Scientist: What is the target, and where does the binder sit on it?

Colleague: It is immunity protein 51 of a polymorphic toxin system from Chitinophagaceae, or possibly one domain of it. The binder, an antibody Fv, covers an acidic helix, the neighbouring strands and their loops. Every structure and binding effect here is computed, and none is measured.

Scientist: These are the sequences, each numbered sequentially rather than by an antibody scheme.

Target: MERLSLEKETVHLDYTREGIPESVKNFRPNVFRDGDMYHCILGCDGDTAVFGSGNSIEEALLEWDHAYQDKMKK

Starting binder: VH: QVQLVQSGAEVKKPGASVKVSCKASGYDFTRLYIHWVRQAPGQGLEWMGETYVYVGRTTYNEKFKGKATMTRDTSTSTAYMELSSLRSEDTAVYYCTIHRRYRPEDTYWGQGTLVTVSS VL: DIVMTQTPLSLSVTPGQPASISCRSSQSLLFIFGINFLEWYLQKPGQSPKLLIYKASKRASGVPDRFSGSGSGTGFTLKISRVEAEDVGVYYCFQSKYNPHTFGGGTKLEIK

Predicted complex (target, then binder):
């Protein structure tokens, strides 16, 4: 497992906020900032993990939710 | 199948503005990141910015802030890029693209729109 | 901004011979799980760019197996094992790890 770089910063979500997808509330994927990009990730390898990213926390969570839902259809 | 169809070529005088359209089909438009890429004549590709369609948020390359305005209309599945205060150096082909960094295999490009700025 | 430096600027290759194009990034494009946010595009004359390689080494759908990508971190290579006439155009590397996303300056491939 590669370690996160020193530029990465964990994001602590307030799960009571409006706009948090139900999937994110349920599974609580890791959310962090790397540079000016936000990432939302659940899993332990590149083939099976679910990824989302965006220019804001909201975008990363929504993209993660979309990826999660697409995976569940399979 | 996913398709991006852009508006036709434009010829403008310096100081004018132009609005290029990019109509998407074959995919849920609201789930898209739409990017704009510039290619000046005989030159390379340059990323201008992106719009996350679901929320309508645009992130600009700083170089193009104030020059470009990127918007979208979900009811017509169309993204727009407006260039203001045109100068001759804005002469280029402008592409819209669909791209996601974690799923780059699903990348699609429009056919490009030539914008010519001449006196 | 991440600077993407391609070499050479142009190649003239006899059909059937190999070609190799290098791309260096000013910062590492390596991410967790060994993912590199590096892509290769080919723009054939008069056409829009098309994706060839993504995540440094994976071929896009429909791309012949004579195209291969390698590298990690700051150094990447696109190889064509046997160049064909249809491979003519300009090749670009592209990074999407950081904003602004940036392209390399391009490498023009011609047939000798």
């Amino acid at each position: 497992m590669e370690r996160l770089s020193l530029e990465k910063e964990t994001v602590h979500l307030d799960y009571t906020r409006e706009g948090i997808p139900e999937s994110v509330k349920n599974f609580r994927p890791n959310v962090f900032r790397d540079g000016d990009m936000y990432h939302c990730i659940l899993g332990c390898d590149g083939d099976t993990a679910v990824f989302g990213s965006g220019n804001s926390i909201e975008e990363a969570l929504l993209e993660w939710d979309h990826a999660y839902q697409d995976k569940m259809k399979k | 199948q996913v398709q991006l169809v852009q508006s036709g070529a434009e010829v403008k005088k310096p100081g004018a503005s132009v609005k290029v359209s990019c109509k998407a089909s074959g995919y849920d438009f609201t789930r898209l990141y739409i990017h704009w890429v510039r290619q000046a004549p005989g030159q390379g590709l340059e990323w201008m910015g992106e719009t996350y369609v679901y929320v309508g948020r645009t992130t600009y390359n700083e170089k193009f802030k104030g020059k470009a305005t990127m918007t979208r209309d979900t009811s017509t599945s169309t993204a727009y890029m407006e260039l203001s205060s045109l100068r001759s150096e804005d002469t280029a082909v402008y592409y819209c693209t669909i791209h996601r960094r974690y799923r780059p295999e699903d990348t699609y490009w429009g056919q490009g729109t030539l914008v010519t700025v001449s006196s | 901004d991440i600077v993407m430096t391609q070499t050479p600027l142009s190649l003239s290759v006899t059909p059937g011979q190999p070609a190799s194009i290098s791309c260096r990034s000013s910062q590492s494009l390596l991410f967790i799980f060994g993912i590199n946010f590096l892509e290769w595009y080919l723009q054939k004359p008069g056409q829009s760019p098309k994706l060839l390689i993504y995540k440094a080494s994976k071929r896009a759908s429909g791309v012949p197996d004579r195209f291969s990508g390698s590298g990690s971190g700051t150094g990447f290579t696109l190889k064509i094992s046997r160049v064909e006439a249809e491979d003519v155009g300009v090749y670009y590397c592209f990074q999407s790890k950081y904003n602004p996303h940036t392209f390399g300056g391009g490498t023009k491939l011609e047939i000798k």

Each trial is compared with the parent, the best design so far. What does light F33Q do?

Colleague: It ranks lower. Light F33, in CDR-L1, lies against the target's C44, D45 and G46 in a loop and F51 on a strand. Glutamine still meets C44 and F51 and adds hydrogen bonds to the backbone of G43 and G46, but these apparently cannot replace the ring's packing.

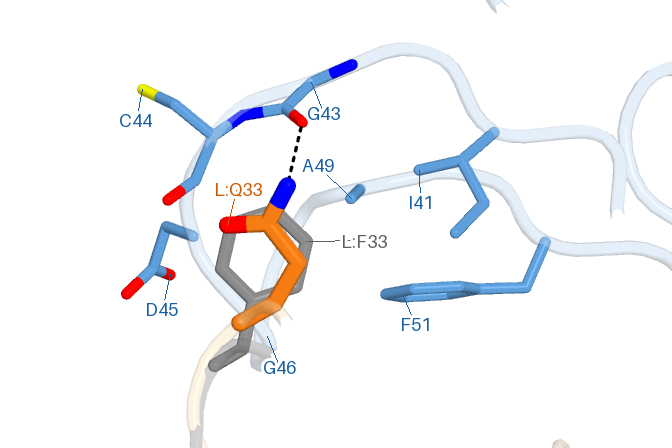
Light F33Q, with the old side chain gray, the new one orange and target residues, including G43, C44 and F51, blue. In every panel, a dashed line is a polar contact in that particular model; the text goes by what most predictions agree on, which may be fewer bonds.

Scientist: How about heavy Y33R together with light L30F?

Colleague: The pair ranks level with the parent, which stays. In CDR-H1, arginine keeps the tyrosine's hydrogen bond to the target's S53 backbone, loses the one to E59 and forms a salt bridge with E63, perhaps an even trade. Light position 30 makes no lasting contact with either side chain.

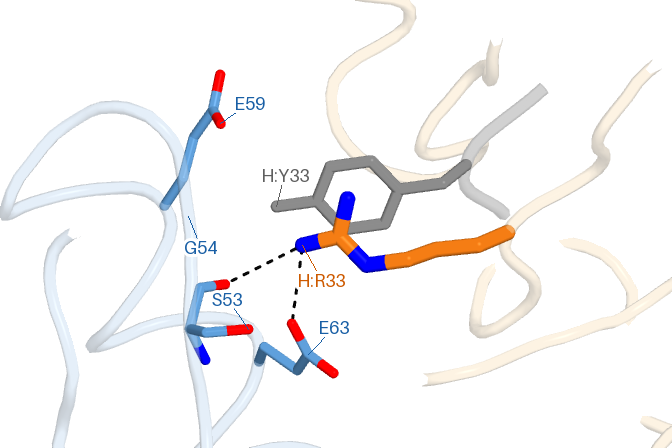
Heavy Y33R beside target S53, E59 and E63.

Scientist: And heavy R100V, in CDR-H3?

Colleague: Predicted binding is essentially unchanged. The arginine's salt bridge to target E63 disappears and valine only grazes that residue, so the bridge seems dispensable.

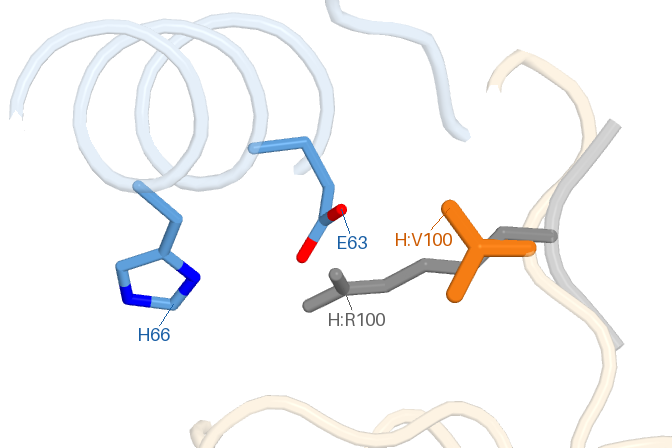
Heavy R100V with target E63 and H66.

Scientist: What comes of light G34Q?

Colleague: It scores about the same as the parent. Neither glycine nor glutamine at this CDR-L1 position holds on to the target, which may be why the added side chain matters little.

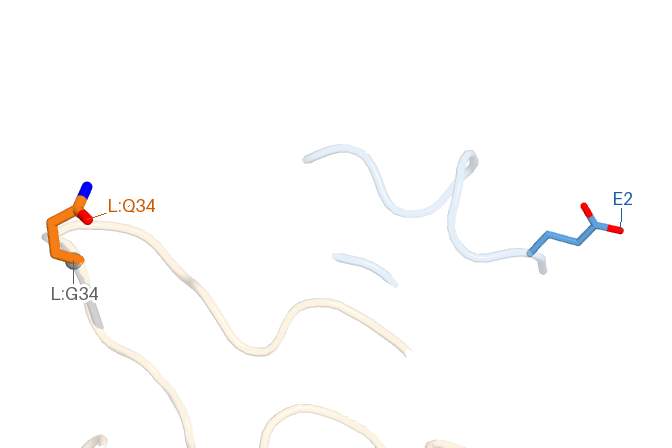
Light G34Q with target E2.

Scientist: What about heavy R101K with light I32L?

Colleague: Together they are predicted to impair binding. Heavy R101 rests on target M37 and S53 and hydrogen-bonds to S53, whereas the shorter lysine hardly reaches them. At light position 32, leucine leaves target I41 for K8 and F32. Both swaps are conservative, yet both alter contacts, and either could be responsible.

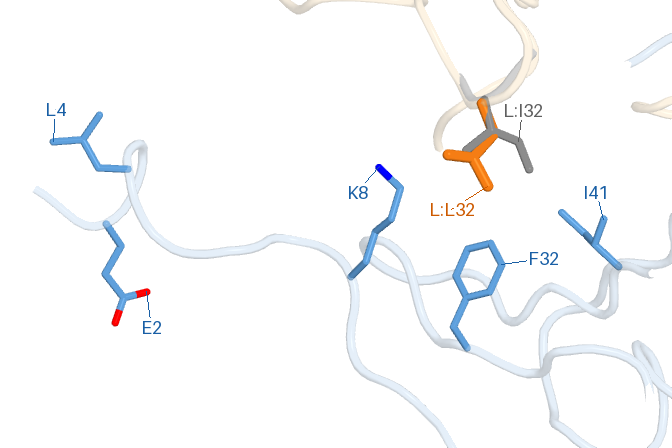
Light I32L with target K8, F32 and I41.

Scientist: Suppose two tyrosines become aspartates, heavy Y52D and heavy Y102D?

Colleague: That design is less likely to bind, by the model. Heavy Y52, in CDR-H2, covers E59, L62 and E63 on the target helix, while heavy Y102 lies along target F51 to S53 and hydrogen-bonds to H39. The aspartates manage only a hydrogen bond to H66 and contact with F51, respectively, and the binder shifts position. Losing rings and adding negative charge near an acidic surface are both plausible causes.

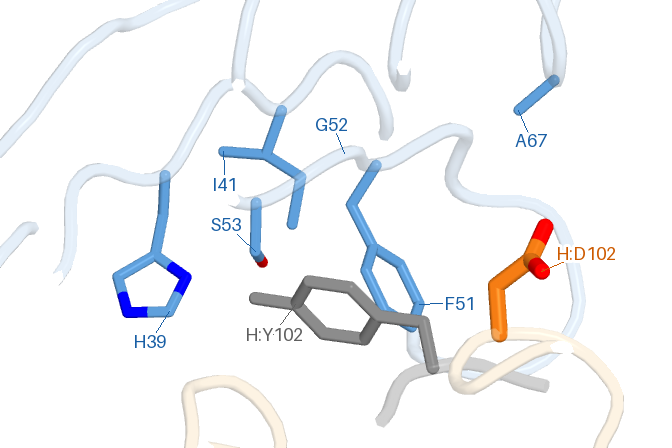
Heavy Y102D among target H39, F51, G52 and S53.

Scientist: How does heavy R100D fare?

Colleague: It scores below the parent. Aspartate loses the bridge to target E63 and finds no stable partner, and heavy Y33 and E50 lose hydrogen bonds to target S53 and N55. Since valine gives up the same bridge without penalty, repulsion from the acidic helix is the likelier explanation.

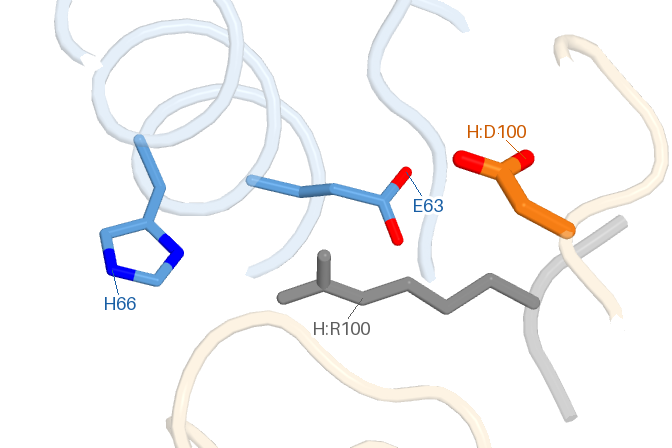
Heavy R100D with target E63 and H66.

Scientist: What happens with light F33V?

Colleague: The swap ranks lower. Valine stays against the target's C44 to G46 stretch and picks up I41, but loses F51. A short, branched side chain apparently cannot span the loop and F51 as the ring does.

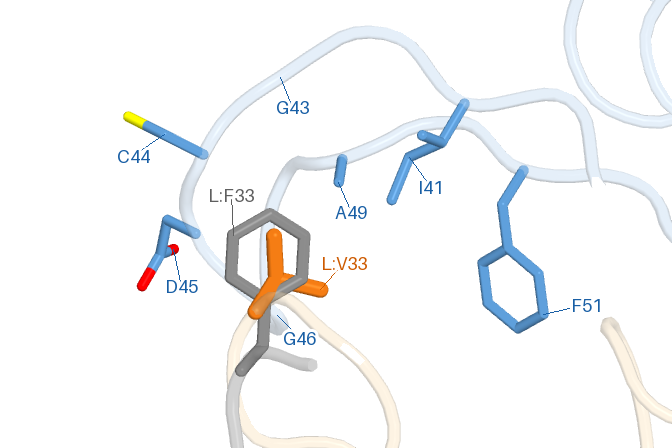
Light F33V near target I41, C44, G46 and F51.

Scientist: And light F33Y combined with light H101V?

Colleague: This pair is predicted to improve binding, and both swaps enter the parent. Tyrosine preserves the packing against target C44, D45, G46 and F51 and adds a hydrogen bond to the G43 backbone. Light position 101, in CDR-L3, has no persistent contact before or after. The tyrosine offers the more visible explanation, but this trial cannot separate the two.

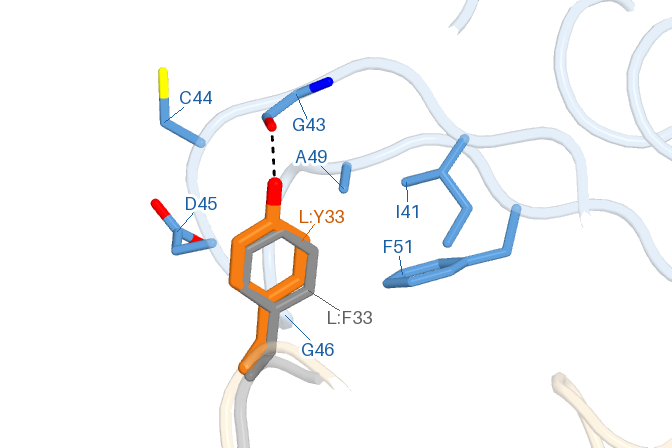
Light F33Y with target G43, C44, D45, G46 and F51.

Scientist: From that parent, what does light Y33E do?

Colleague: It scores far below the parent. Glutamate retains only target C44, giving up the G43 hydrogen bond and the packing against D45, G46 and F51. It also brings a negative charge near target D45, which probably compounds the loss of the ring.

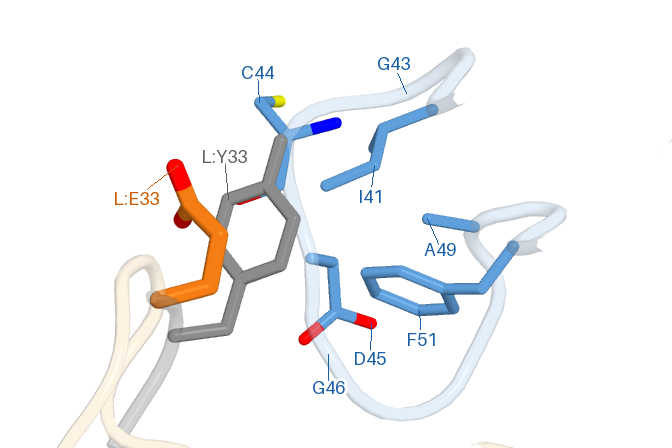
Light Y33E with target G43, C44, D45 and F51.

Scientist: How about heavy Y102M?

Colleague: It ranks higher and is carried forward. Methionine keeps the contact with target F51 but drops those with H39, G52 and S53, so its own contacts do not explain the gain. Its flexible, nonpolar side chain may let the interface settle differently: light K97 gains a salt bridge to target D34, and light N99 now leans on target D36.

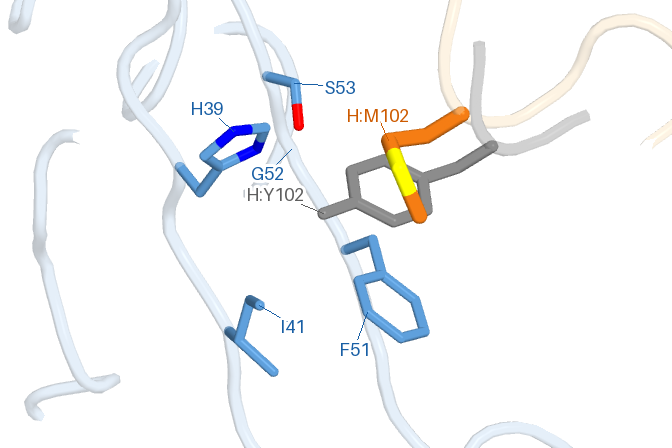
Heavy Y102M beside target H39, F51 and S53.

Scientist: What of heavy R101V with light N99S?

Colleague: By the model, binding becomes less likely. Valine scarcely reaches target M37, where the arginine packs. In CDR-L3, serine keeps a hydrogen bond from its backbone to target D36 but loses the asparagine's packing there and its hydrogen bond to N55. Both side chains are shorter, and lost reach at either could account for the result.

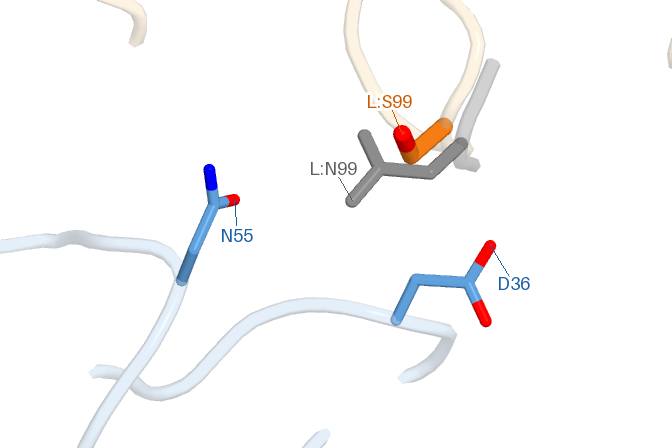
Light N99S with target D36 and N55.

Scientist: What does heavy Y52L do?

Colleague: It is predicted to impair binding severely. Tyrosine packs against target E59, L62 and E63 and hydrogen-bonds to E63, while leucine holds only E59. This stretch of helix seems to need a broad ring with a polar tip, which hydrophobic bulk alone cannot replace.

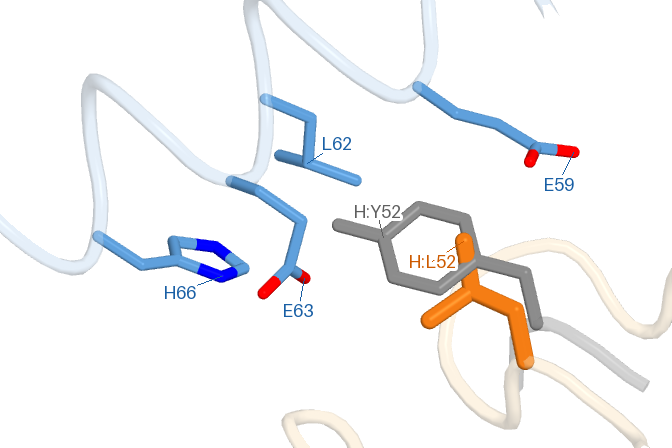
Heavy Y52L against target E59, L62 and E63.

Scientist: And heavy Y54V plus light Y33I?

Colleague: The combination ranks lower. In CDR-H2, valine nearly loses the tyrosine's contact with target L62. Isoleucine at light position 33 still packs against the target loop and F51, but lacks both the ring and the hydrogen bond to G43. This trial alone cannot say which swap is costly.

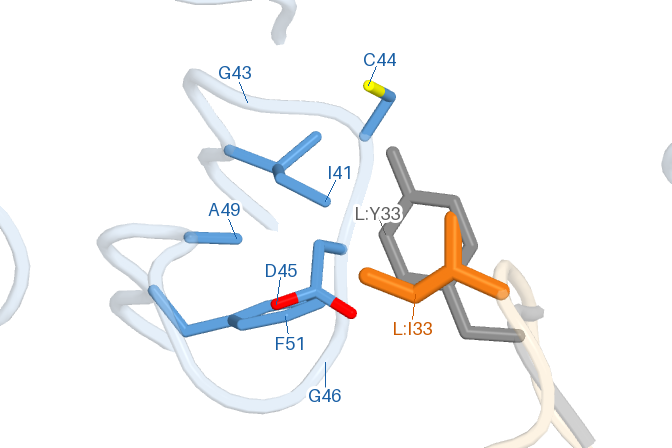
Light Y33I with target G43, C44, G46 and F51.

Scientist: How does heavy R57N compare?

Colleague: It scores on a par with the parent and is not kept. The CDR-H2 arginine forms a salt bridge with target E59, whereas asparagine merely brushes E58 and E59. Either the bridge adds little, or a new contact between heavy V55 and target E58 offsets its loss.

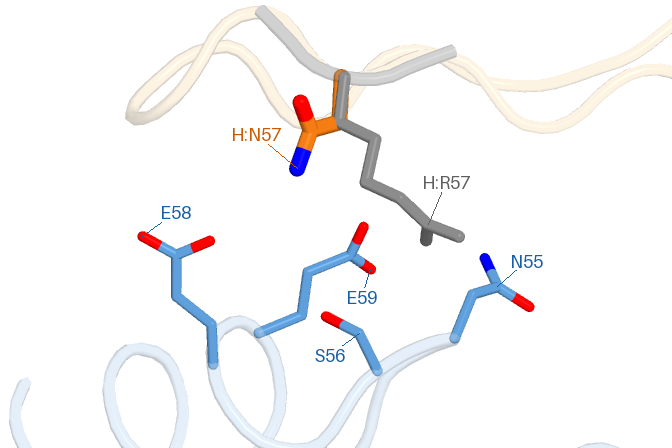
Heavy R57N near target N55, E58 and E59.

Scientist: What about light P100Q?

Colleague: It scores above the parent and is adopted. Neither residue makes a stable target contact, so the effect is presumably indirect. Its neighbour, light N99, gains hydrogen bonds to the backbone and side chain of target D36, and light I32 reaches target F51, although heavy E50 and T59 lose contacts with target N55. Proline restricts the backbone, and replacing it may let CDR-L3 fit more closely.

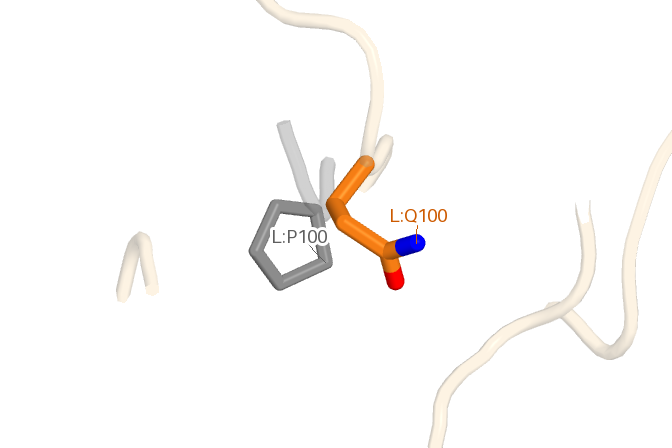
Light P100Q, with no target residue near enough to be drawn.

Scientist: What does heavy R31Y bring?

Colleague: There is no clear change in rank, so arginine stays. In this parent it forms a salt bridge from CDR-H1 to target D65 and rests on H66. Tyrosine packs against L62 and H66 instead, apparently a fair exchange of charge pairing for surface contact.

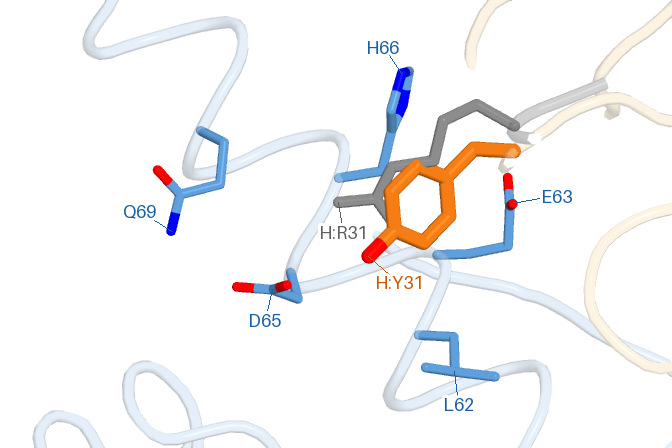
Heavy R31Y with target L62, D65 and H66.

Scientist: And heavy Y54V by itself?

Colleague: It ranks about even, and the parent stands. Valine again all but loses target L62, at little apparent cost. That points to light Y33I as the harmful swap in the earlier pair, although the parent differs between the two trials.

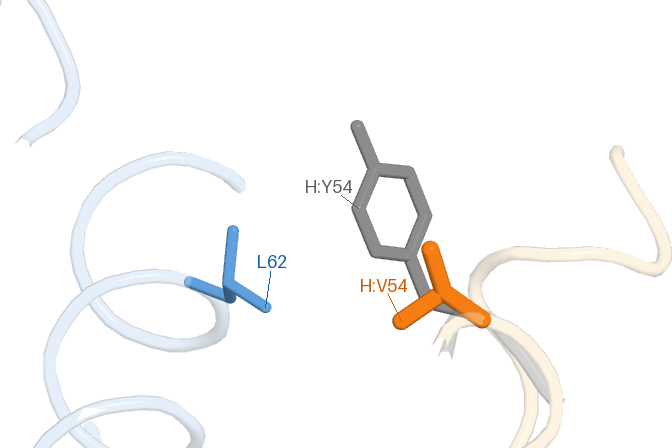
Heavy Y54V beside target L62.

Scientist: Which design comes out best overall?

Colleague: The one carrying heavy Y102M with light F33Y, P100Q and H101V. It ranks far higher than the start, and its interface is predicted with confidence.

Final binder: VH: QVQLVQSGAEVKKPGASVKVSCKASGYDFTRLYIHWVRQAPGQGLEWMGETYVYVGRTTYNEKFKGKATMTRDTSTSTAYMELSSLRSEDTAVYYCTIHRRMRPEDTYWGQGTLVTVSS VL: DIVMTQTPLSLSVTPGQPASISCRSSQSLLFIYGINFLEWYLQKPGQSPKLLIYKASKRASGVPDRFSGSGSGTGFTLKISRVEAEDVGVYYCFQSKYNQVTFGGGTKLEIK

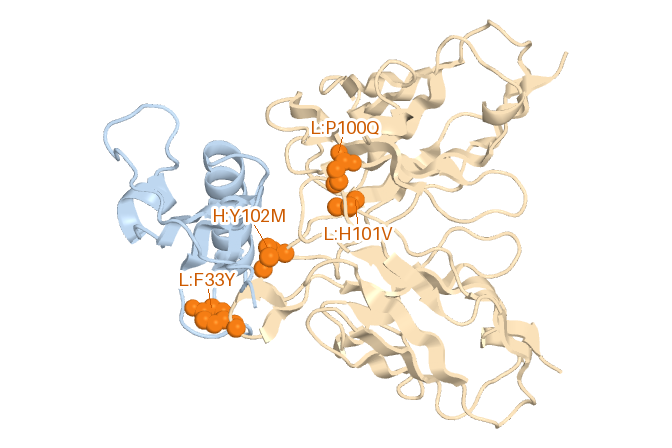
The whole final complex, with the target pale blue, the binder pale orange and side chains that differ from the start as orange spheres.

Scientist: So what does this target want from a binder?

Colleague: The predictions favor tyrosine at two anchors. Heavy Y52 lies on the target helix and hydrogen-bonds to E63, while light Y33 spans the target loop and F51 and hydrogen-bonds to the G43 backbone. Nonpolar side chains gather around target F51: light F31, I32 and I35, and heavy position 102, where methionine is preferred to tyrosine. In CDR-L3, the favored arrangement has light N99 bonding to target D36 and N55, with glutamine rather than proline next to it.

The salt bridges from heavy R31, R57 and R100 each look replaceable, as does the ring of heavy Y54. The predictions argue against non-aromatic residues at either anchor and against new acidic side chains facing this acidic site. They also suggest caution in shortening heavy R101, though that evidence comes only from paired swaps.